# A nanobody against ferrous iron transport protein A

The target was ferrous iron transport protein A from Phyllobacteriaceae, although the sequence used may represent only one domain.

Target sequence: MAIVTPMEIALTATAQRHASRIGILEQVLAIRLPETCQAGDAVSLEIDGAVHEFSISRRAWRIRRADALLEITLDFPARPVR

Starting nanobody sequence: QVQLQESGGGLVQPGGSLRLSCTASESLGGNNNMGWYRQISGKERELVARISNSGTSIDYSDSVKGRFTITRDNTKNTVYLQMNSLKRGDTAVYYCNALDDSDGLTRMIWGQGTQVTVSS

Modelled complex:
Amino acid sequence: MAIVTPMEIALTATAQRHASRIGILEQVLAIRLPETCQAGDAVSLEIDGAVHEFSISRRAWRIRRADALLEITLDFPARPVR
Amino acid sequence: QVQLQESGGGLVQPGGSLRLSCTASESLGGNNNMGWYRQISGKERELVARISNSGTSIDYSDSVKGRFTITRDNTKNTVYLQMNSLKRGDTAVYYCNALDDSDGLTRMIWGQGTQVTVSS
């Protein structure tokens, strides 16, 4: 039985403004990343033929009644290492 | 976390009408655009209609313009989709979504979906 961890993407205010400005906000919010991603990772997304880069600023587990949800917060501009 | 609850789906004849409703469990933040997407079987989820928090910015996909109308009632945290002149090609699961930034981070939240079937 394969267990898929529920995942939610959140954007910092700067990432939200950037993604809105260039018309990719909803697409960025809909991505799924590997569970092994870590804060500090750069994330490159290909959307409509263009590559967009964000950084993972935070990984957080939200404990719920039936499971745990992994929240990944993306920030802009991308930062390669902290 | 804010939750979205859809209602109003069902079976309807071609040319008929349905009204979908979606209510948020609490007030959304300042960037609380709401919308409707649909997933036609075998296809990716696509935008149907979107409405800004003030109600002054509204987008429709080309396939529904002139037939569907999105409105919202912020006193009830509810968005509506009036679907007229329904066609067999409108058969899909319809999902409500919203942007929620009430805690300073922006998230897209989704309802569970409601089935709309257009069939004679």

The site combined strands and helices. The target's strands supplied Ala10, Leu11, Arg62, Glu71 and Thr73, with Thr12 in an adjoining loop, and its helices supplied Gln16, Leu25, Glu26 and Leu29. The starting nanobody met this surface mainly through its third complementarity-determining region (CDR3), with a further contact from CDR2. Residues are numbered sequentially along each chain, not by an antibody scheme.

All structures and binding effects described here were computed, and none is an experimental result. In each trial, a script made substitutions in the incumbent, the best design so far, and the variant was compared with it.

## Trial 1: R107S and I109D

The nanobody's Arg107 lay against target Ala10 and formed a salt bridge with Glu71, close to the like-charged Arg62. Ile109, also in CDR3, had no steady contact. Replacing them with serine and aspartate was predicted to diminish binding, and the starting design remained the incumbent.

The variant could not be placed reliably on the target. Serine is short and neutral, so loss of the salt bridge was a plausible cause, although the new aspartate may have contributed.

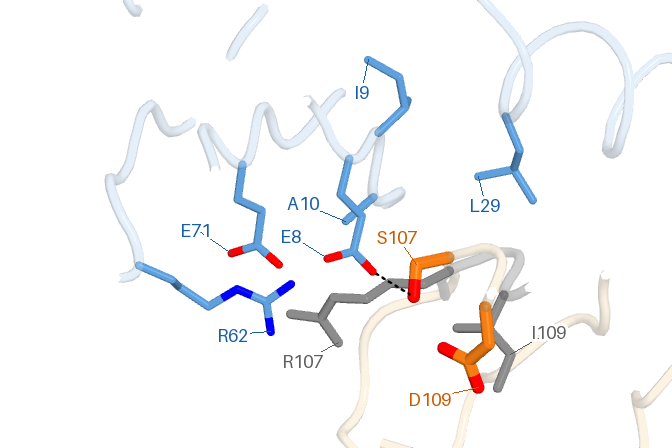
R107S and I109D near target Ala10, Arg62 and Glu71, with old side chains gray, new ones orange and target residues blue. Throughout, dashed lines are the polar contacts of just the one model drawn; the description keeps to bonds found in a majority of the models.

## Trial 2: N33I, L99I and D100Y

Leu99 in CDR3 touched target Leu25, while the nanobody's Asn33 and Asp100 made no steady contact. The three substitutions were predicted to boost binding and were carried forward.

Ile99 now reached target Glu26 and Leu29 as well as Leu25, whereas Ile33 and Tyr100 found no steady partners. Elsewhere in the nanobody, Met108 exchanged target Glu26 for Ala30, Arg107 left Ala10, and Arg50 lost its packing against Glu26 but kept its salt bridge to that residue. Isoleucine branches nearer the backbone than leucine and may have fitted the helical surface better, but its effect was not isolated.

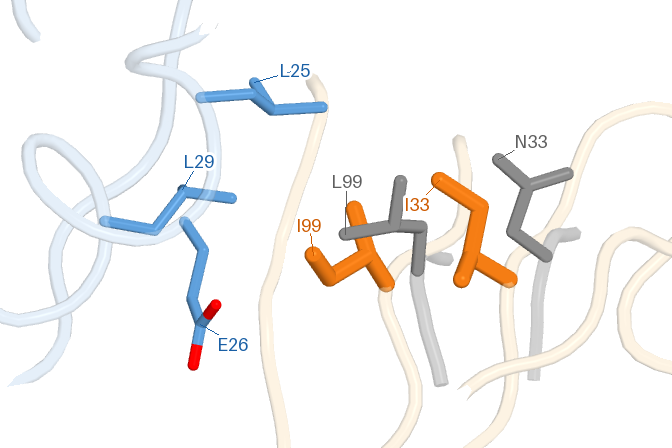
L99I and N33I with target Leu25, Glu26 and Leu29.

## Trial 3: I99L, G104A and L105Q

This trial returned Ile99 to leucine and altered two other CDR3 residues: Gly104, which grazed target Leu11 and Ala13, and Leu105, which rested on Ala10 and Thr12. Predicted binding diminished sharply, and the incumbent stood.

No dependable bound arrangement emerged. Leucine may have given up the broader helix contact, while glutamine put a polar amide where a nonpolar side chain had been.

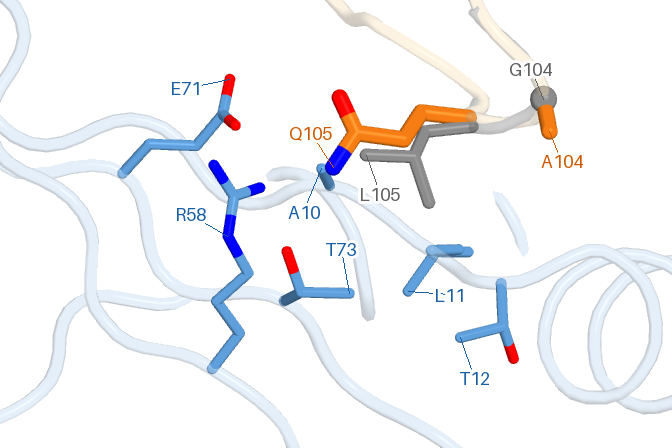
L105Q and G104A, overlaid on the incumbent's pose, near target Ala10, Leu11 and Thr12.

## Trial 4: I99V and M108I

Both nanobody residues touched target Leu29, with Ile99 also covering Leu25 and Glu26, and Met108 covering Ala30. Although both replacements were hydrophobic, they were predicted to diminish binding greatly and were discarded.

The variant's position was uncertain. Valine is smaller than isoleucine, and isoleucine lacks methionine's flexible reach, so the pair may have fallen short of the helical surface.

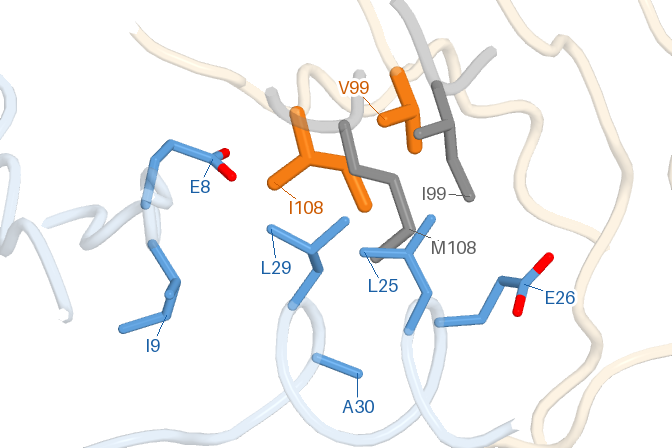
M108I and I99V beside target Leu25, Glu26, Leu29 and Ala30.

## Trial 5: I99Q, L105F and M108L

Three nonpolar CDR3 contacts changed together: Ile99 and Met108 around target Leu29, and Leu105 on Ala10 and Thr12. The incumbent was kept, as the combination was predicted to diminish binding severely.

The new contacts could not be assigned. A polar glutamine, a bulky ring and a shorter replacement for methionine could each have disturbed the fit.

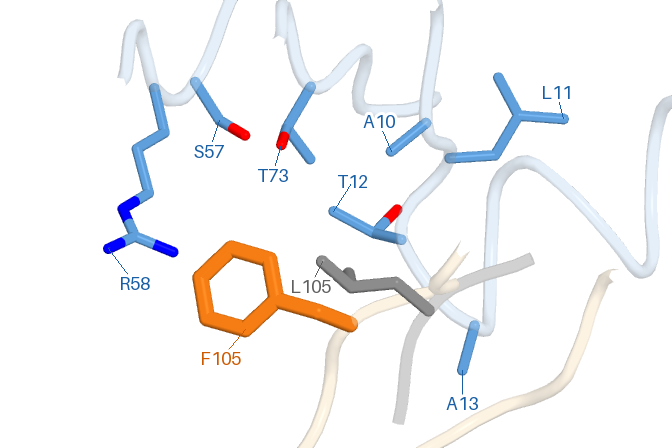
L105F near target Ala10, Thr12, Arg58 and Thr73.

## Trial 6: G104R and L105P

The nanobody's Gly104 and Leu105 ran alongside the target from Ala10 to Ala13. Arginine and proline here were predicted to diminish binding greatly, and neither was retained.

Modelling gave no trustworthy complex. Glycine permits unusual backbone angles and proline restricts them, so the pair may have reshaped the loop just before Thr106, which made a backbone hydrogen bond with target Leu11.

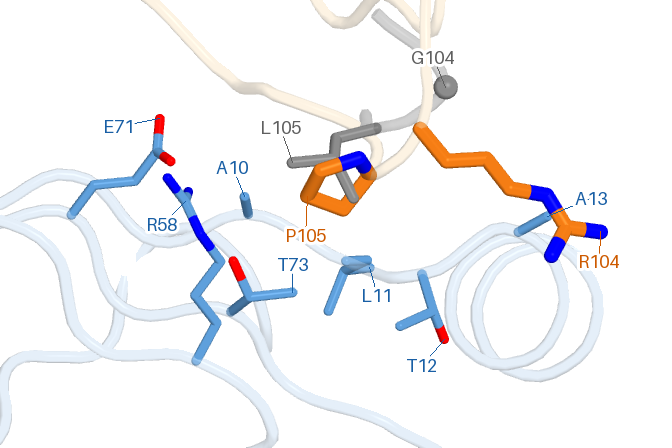
L105P and G104R with target Ala10, Leu11, Thr12 and Ala13.

## Trial 7: I99Y, G104V and R107I

In the incumbent, Ile99 sat on the target's helical patch, Gly104 brushed Leu11 and Ala13, and Arg107 paired with Glu71. Their replacement strongly diminished predicted binding, leaving the incumbent in place.

The variant had no well-defined placement. Isoleucine could not preserve the salt bridge, and tyrosine and valine may have crowded their surroundings.

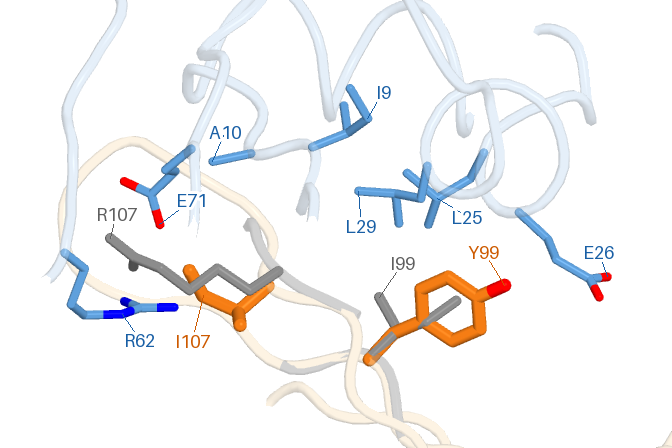
I99Y and R107I, overlaid on the incumbent's pose, with target Leu25, Leu29, Arg62 and Glu71.

## Trial 8: R50N and T106Y

Arg50 in CDR2 formed a salt bridge with target Glu26. Thr106 in CDR3 bonded backbone to backbone with target Leu11 and leaned on Gln16. The substitutions were predicted to diminish binding substantially and were dropped.

How the variant would sit remained unresolved. Asparagine removed a complementary charge. Tyrosine could in principle make the same backbone bond, but its ring may not have fitted beside Gln16.

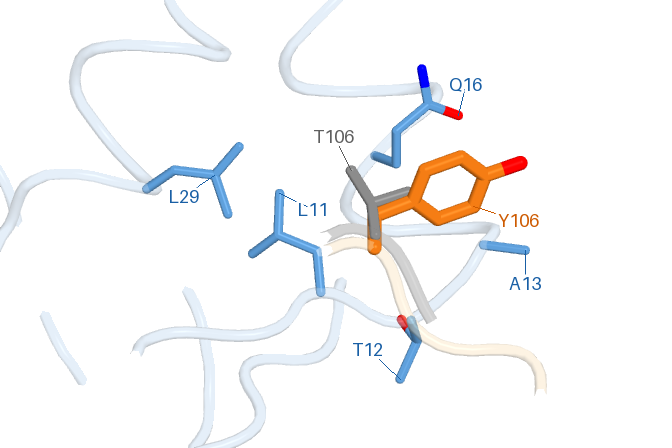
T106Y near target Leu11, Gln16 and Leu29.

## Trial 9: I99E and L105S

The nanobody's Ile99 contacted target Leu25, Glu26 and Leu29, and its Leu105 contacted Ala10 and Thr12. With glutamate and serine in their places, binding was predicted to diminish steeply. The incumbent stayed.

No reliable interface was obtained. Both substitutions removed nonpolar surface, and the new glutamate may also have been repelled by target Glu26.

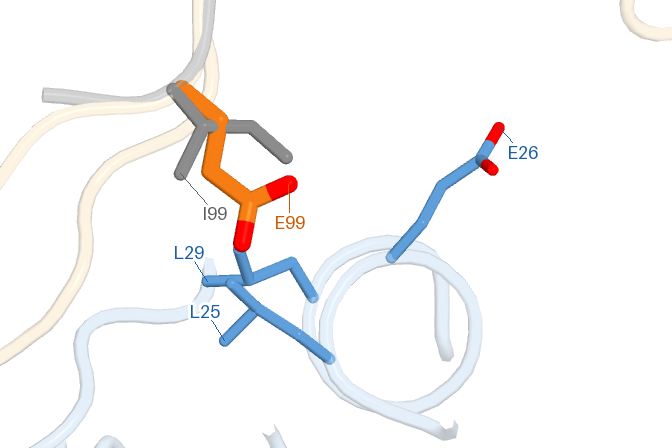
I99E, overlaid on the incumbent's pose, with target Leu25, Glu26 and Leu29.

## Trial 10: N31I and S54D

Neither Asn31 in CDR1 nor Ser54 in CDR2 had a steady contact with the target. Their replacement was predicted to boost binding greatly, and the variant became the incumbent.

Ile31 lightly touched target Gln16, Ser20 and Leu25, while Asp54 had no steady partner. Isoleucine may have extended the nonpolar edge of the interface, but such faint contacts did not explain so large a gain, and neither substitution was tried alone.

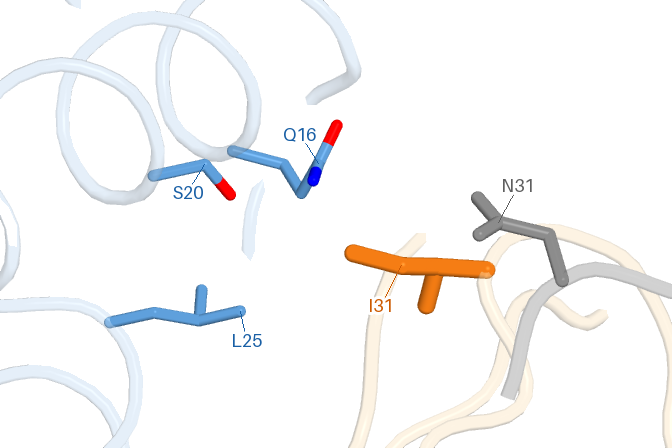
N31I with target Gln16, Ser20 and Leu25.

## Trial 11: I31V, R50K and T106N

The nanobody's Ile31 skimmed the helical surface, Arg50 paired with target Glu26, and Thr106 met Leu11 and Gln16. Each replacement preserved the broad chemical class, yet together they were predicted to diminish binding sharply and were not kept.

The complex was too uncertain to interpret. Lysine retains arginine's charge but not its reach or hydrogen-bonding geometry, and the altered shapes at 31 and 106 could equally have mattered.

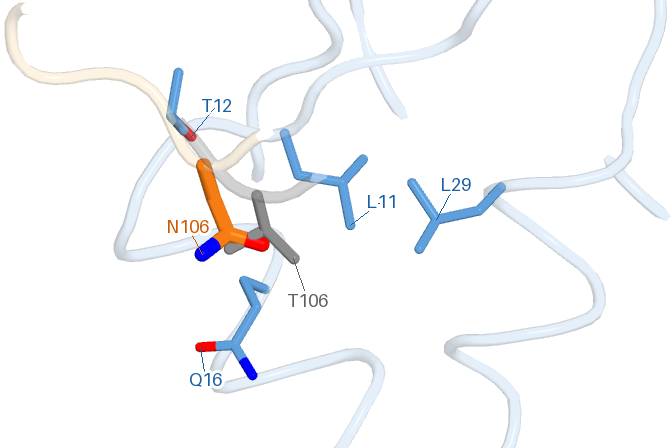
T106N beside target Leu11, Thr12 and Gln16.

## Trial 12: L105F and T106I

These CDR3 neighbours met the end of a target strand, Leu105 at Ala10 and Thr12, and Thr106 at Leu11 and nearby Gln16. The variant showed greatly diminished predicted binding and was set aside.

It settled into no convincing position. Added bulk may have held the two backbones apart, and isoleucine also removed threonine's hydroxyl.

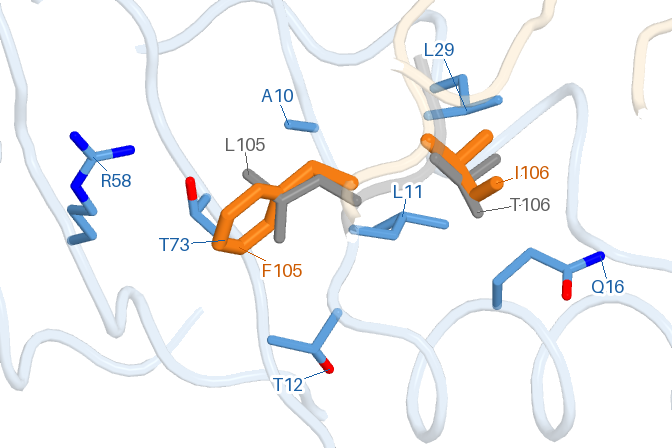
T106I and L105F with target Ala10, Leu11, Thr12 and Gln16.

## Trial 13: I33V, I99P and R107F

In this incumbent, Ile33 grazed target Leu25, Ile99 covered the same helical patch, and Arg107 paired with Glu71. The substitutions were predicted to diminish binding severely, so the incumbent held.

No contacts could be read with confidence. Proline may have distorted CDR3, and phenylalanine offered Glu71 no opposite charge.

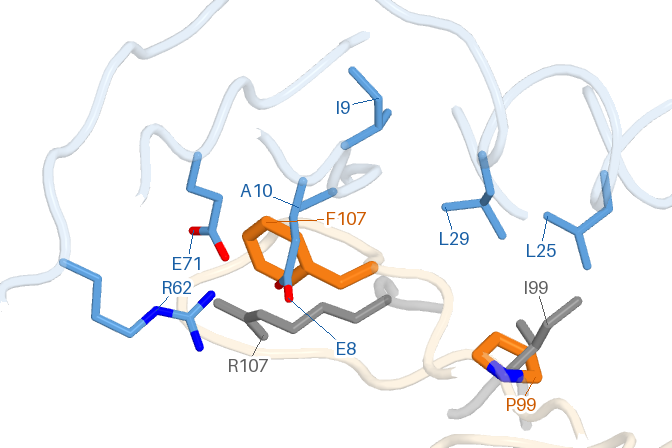
R107F and I99P, overlaid on the incumbent's pose, near target Leu25, Leu29, Arg62 and Glu71.

## Trial 14: I33V and I99L

The nanobody's Ile33 made only glancing contact with target Leu25, whereas Ile99 lay across Leu25, Glu26 and Leu29. These two conservative substitutions were predicted to diminish binding greatly and were rejected.

Val33 had no steady contact, and Leu99 kept Leu25 and Leu29 but lost Glu26. A hydrogen bond from the nanobody's framework Tyr37 to target Glu26 also disappeared. Together with trial 2, this suggested that exact shape mattered here, although positions 33 and 99 changed together both times.

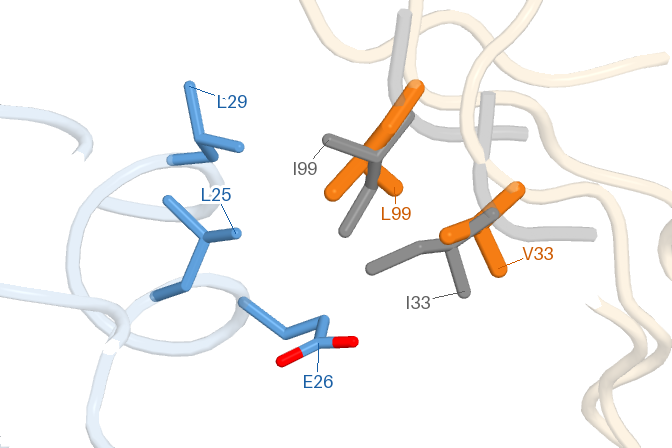
I99L and I33V with target Leu25, Glu26 and Leu29.

## Trial 15: I31L, L105K and R107K

The nanobody's Ile31 brushed target Gln16, Ser20 and Leu25, its Leu105 rested on Ala10 and Thr12, and its Arg107 paired with Glu71. The combination was predicted to diminish binding, and the incumbent remained.

Leu31 settled against target Gln16. Lys105 touched target Ala10 and Thr73 and bridged to Glu71, while Lys107 touched Glu8 and Ala10 and bridged to both Glu8 and Glu71. However, the lysines lay near target Arg58 and Arg62, respectively, and the nanobody's Tyr37 lost its bond to Glu26. That loss, charge repulsion and the cost of stripping water from lysine may have outweighed the added salt bridges.

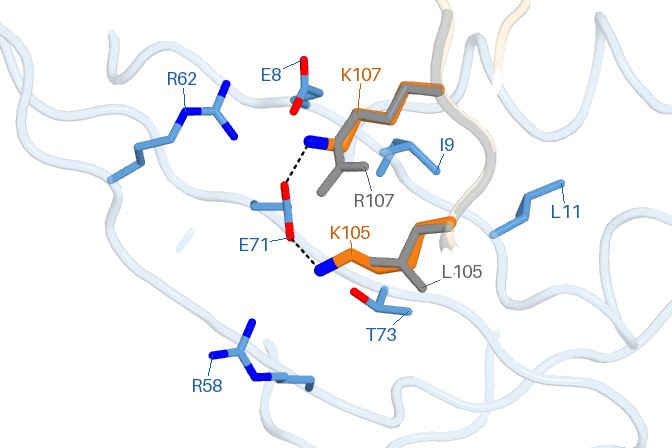
R107K and L105K among target Glu8, Arg58, Arg62, Glu71 and Thr73.

## Trial 16: I33L, L105P and R107Y

The incumbent's Ile33 just reached target Leu25, while Leu105 met Ala10 and Thr12, and Arg107 met Glu71. Predicted binding was much diminished by the substitutions, and none was carried forward.

The bound geometry was unclear. As in trial 6, proline may have strained the loop, and tyrosine could not replace the salt bridge.

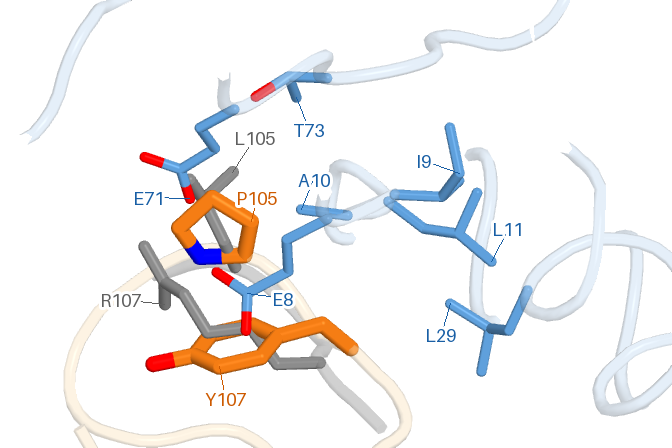
R107Y and L105P near target Ala10, Leu11, Glu71 and Thr73.

## Trial 17: T106W and R107H

The nanobody's Thr106 engaged target Leu11 and Gln16, next to the salt bridge from Arg107 to target Glu71. Tryptophan and histidine were predicted to diminish binding strongly, and the incumbent was retained.

No credible placement was found. Tryptophan may have been too large, and histidine, shorter than arginine and mostly neutral, was probably a poor partner for glutamate.

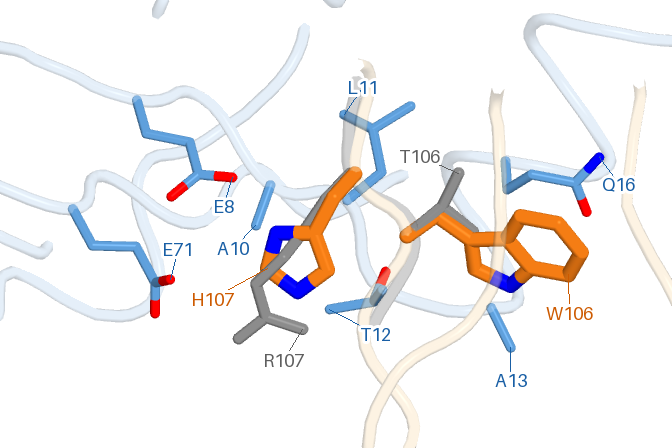
T106W and R107H with target Leu11, Gln16 and Glu71.

## The resulting design

The best design came from trial 10 and carried N31I, N33I, S54D, L99I and D100Y. Together these were predicted to boost binding greatly over the start, with moderate confidence in the modelled interface.

Final nanobody sequence: QVQLQESGGGLVQPGGSLRLSCTASESLGGINIMGWYRQISGKERELVARISNDGTSIDYSDSVKGRFTITRDNTKNTVYLQMNSLKRGDTAVYYCNAIYDSDGLTRMIWGQGTQVTVSS

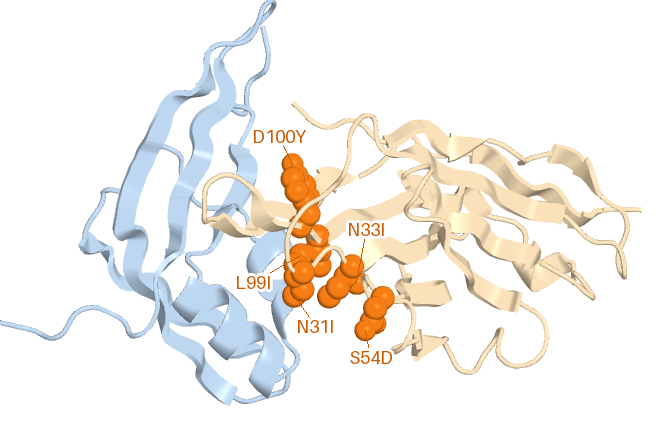
The whole final complex, with the target pale blue, the nanobody pale orange and the side chains that differ from the start as orange spheres.

## What the target wanted from a binder

The predictions favored closely fitted aliphatic side chains in CDR3: Ile99 and Met108 on the helical patch formed by target Leu25, Glu26, Leu29 and Ala30, and Leu105 on target Ala10 and Thr12. They also favored a flexible Gly104 and a compact Thr106, whose backbone bonded to target Leu11. Around this core, the nanobody's Arg50 and Arg107 paired with target Glu26 and Glu71, and its framework Tyr37 and Gln1 hydrogen-bonded to target Glu26 and Arg62. Isoleucines at nanobody positions 31 and 33 accompanied the gains, as did Asp54 and Tyr100, which had no steady contacts.

The predictions disfavored variants that put proline at 99 or 105, aromatic rings at 99 or 105 through 107, or polar groups at 99 or 105, as well as those that replaced either arginine. Even conservative exchanges could be costly, and extra salt bridges did not ensure a gain. Because every trial combined substitutions, these preferences are firmer for the combinations than for any single residue.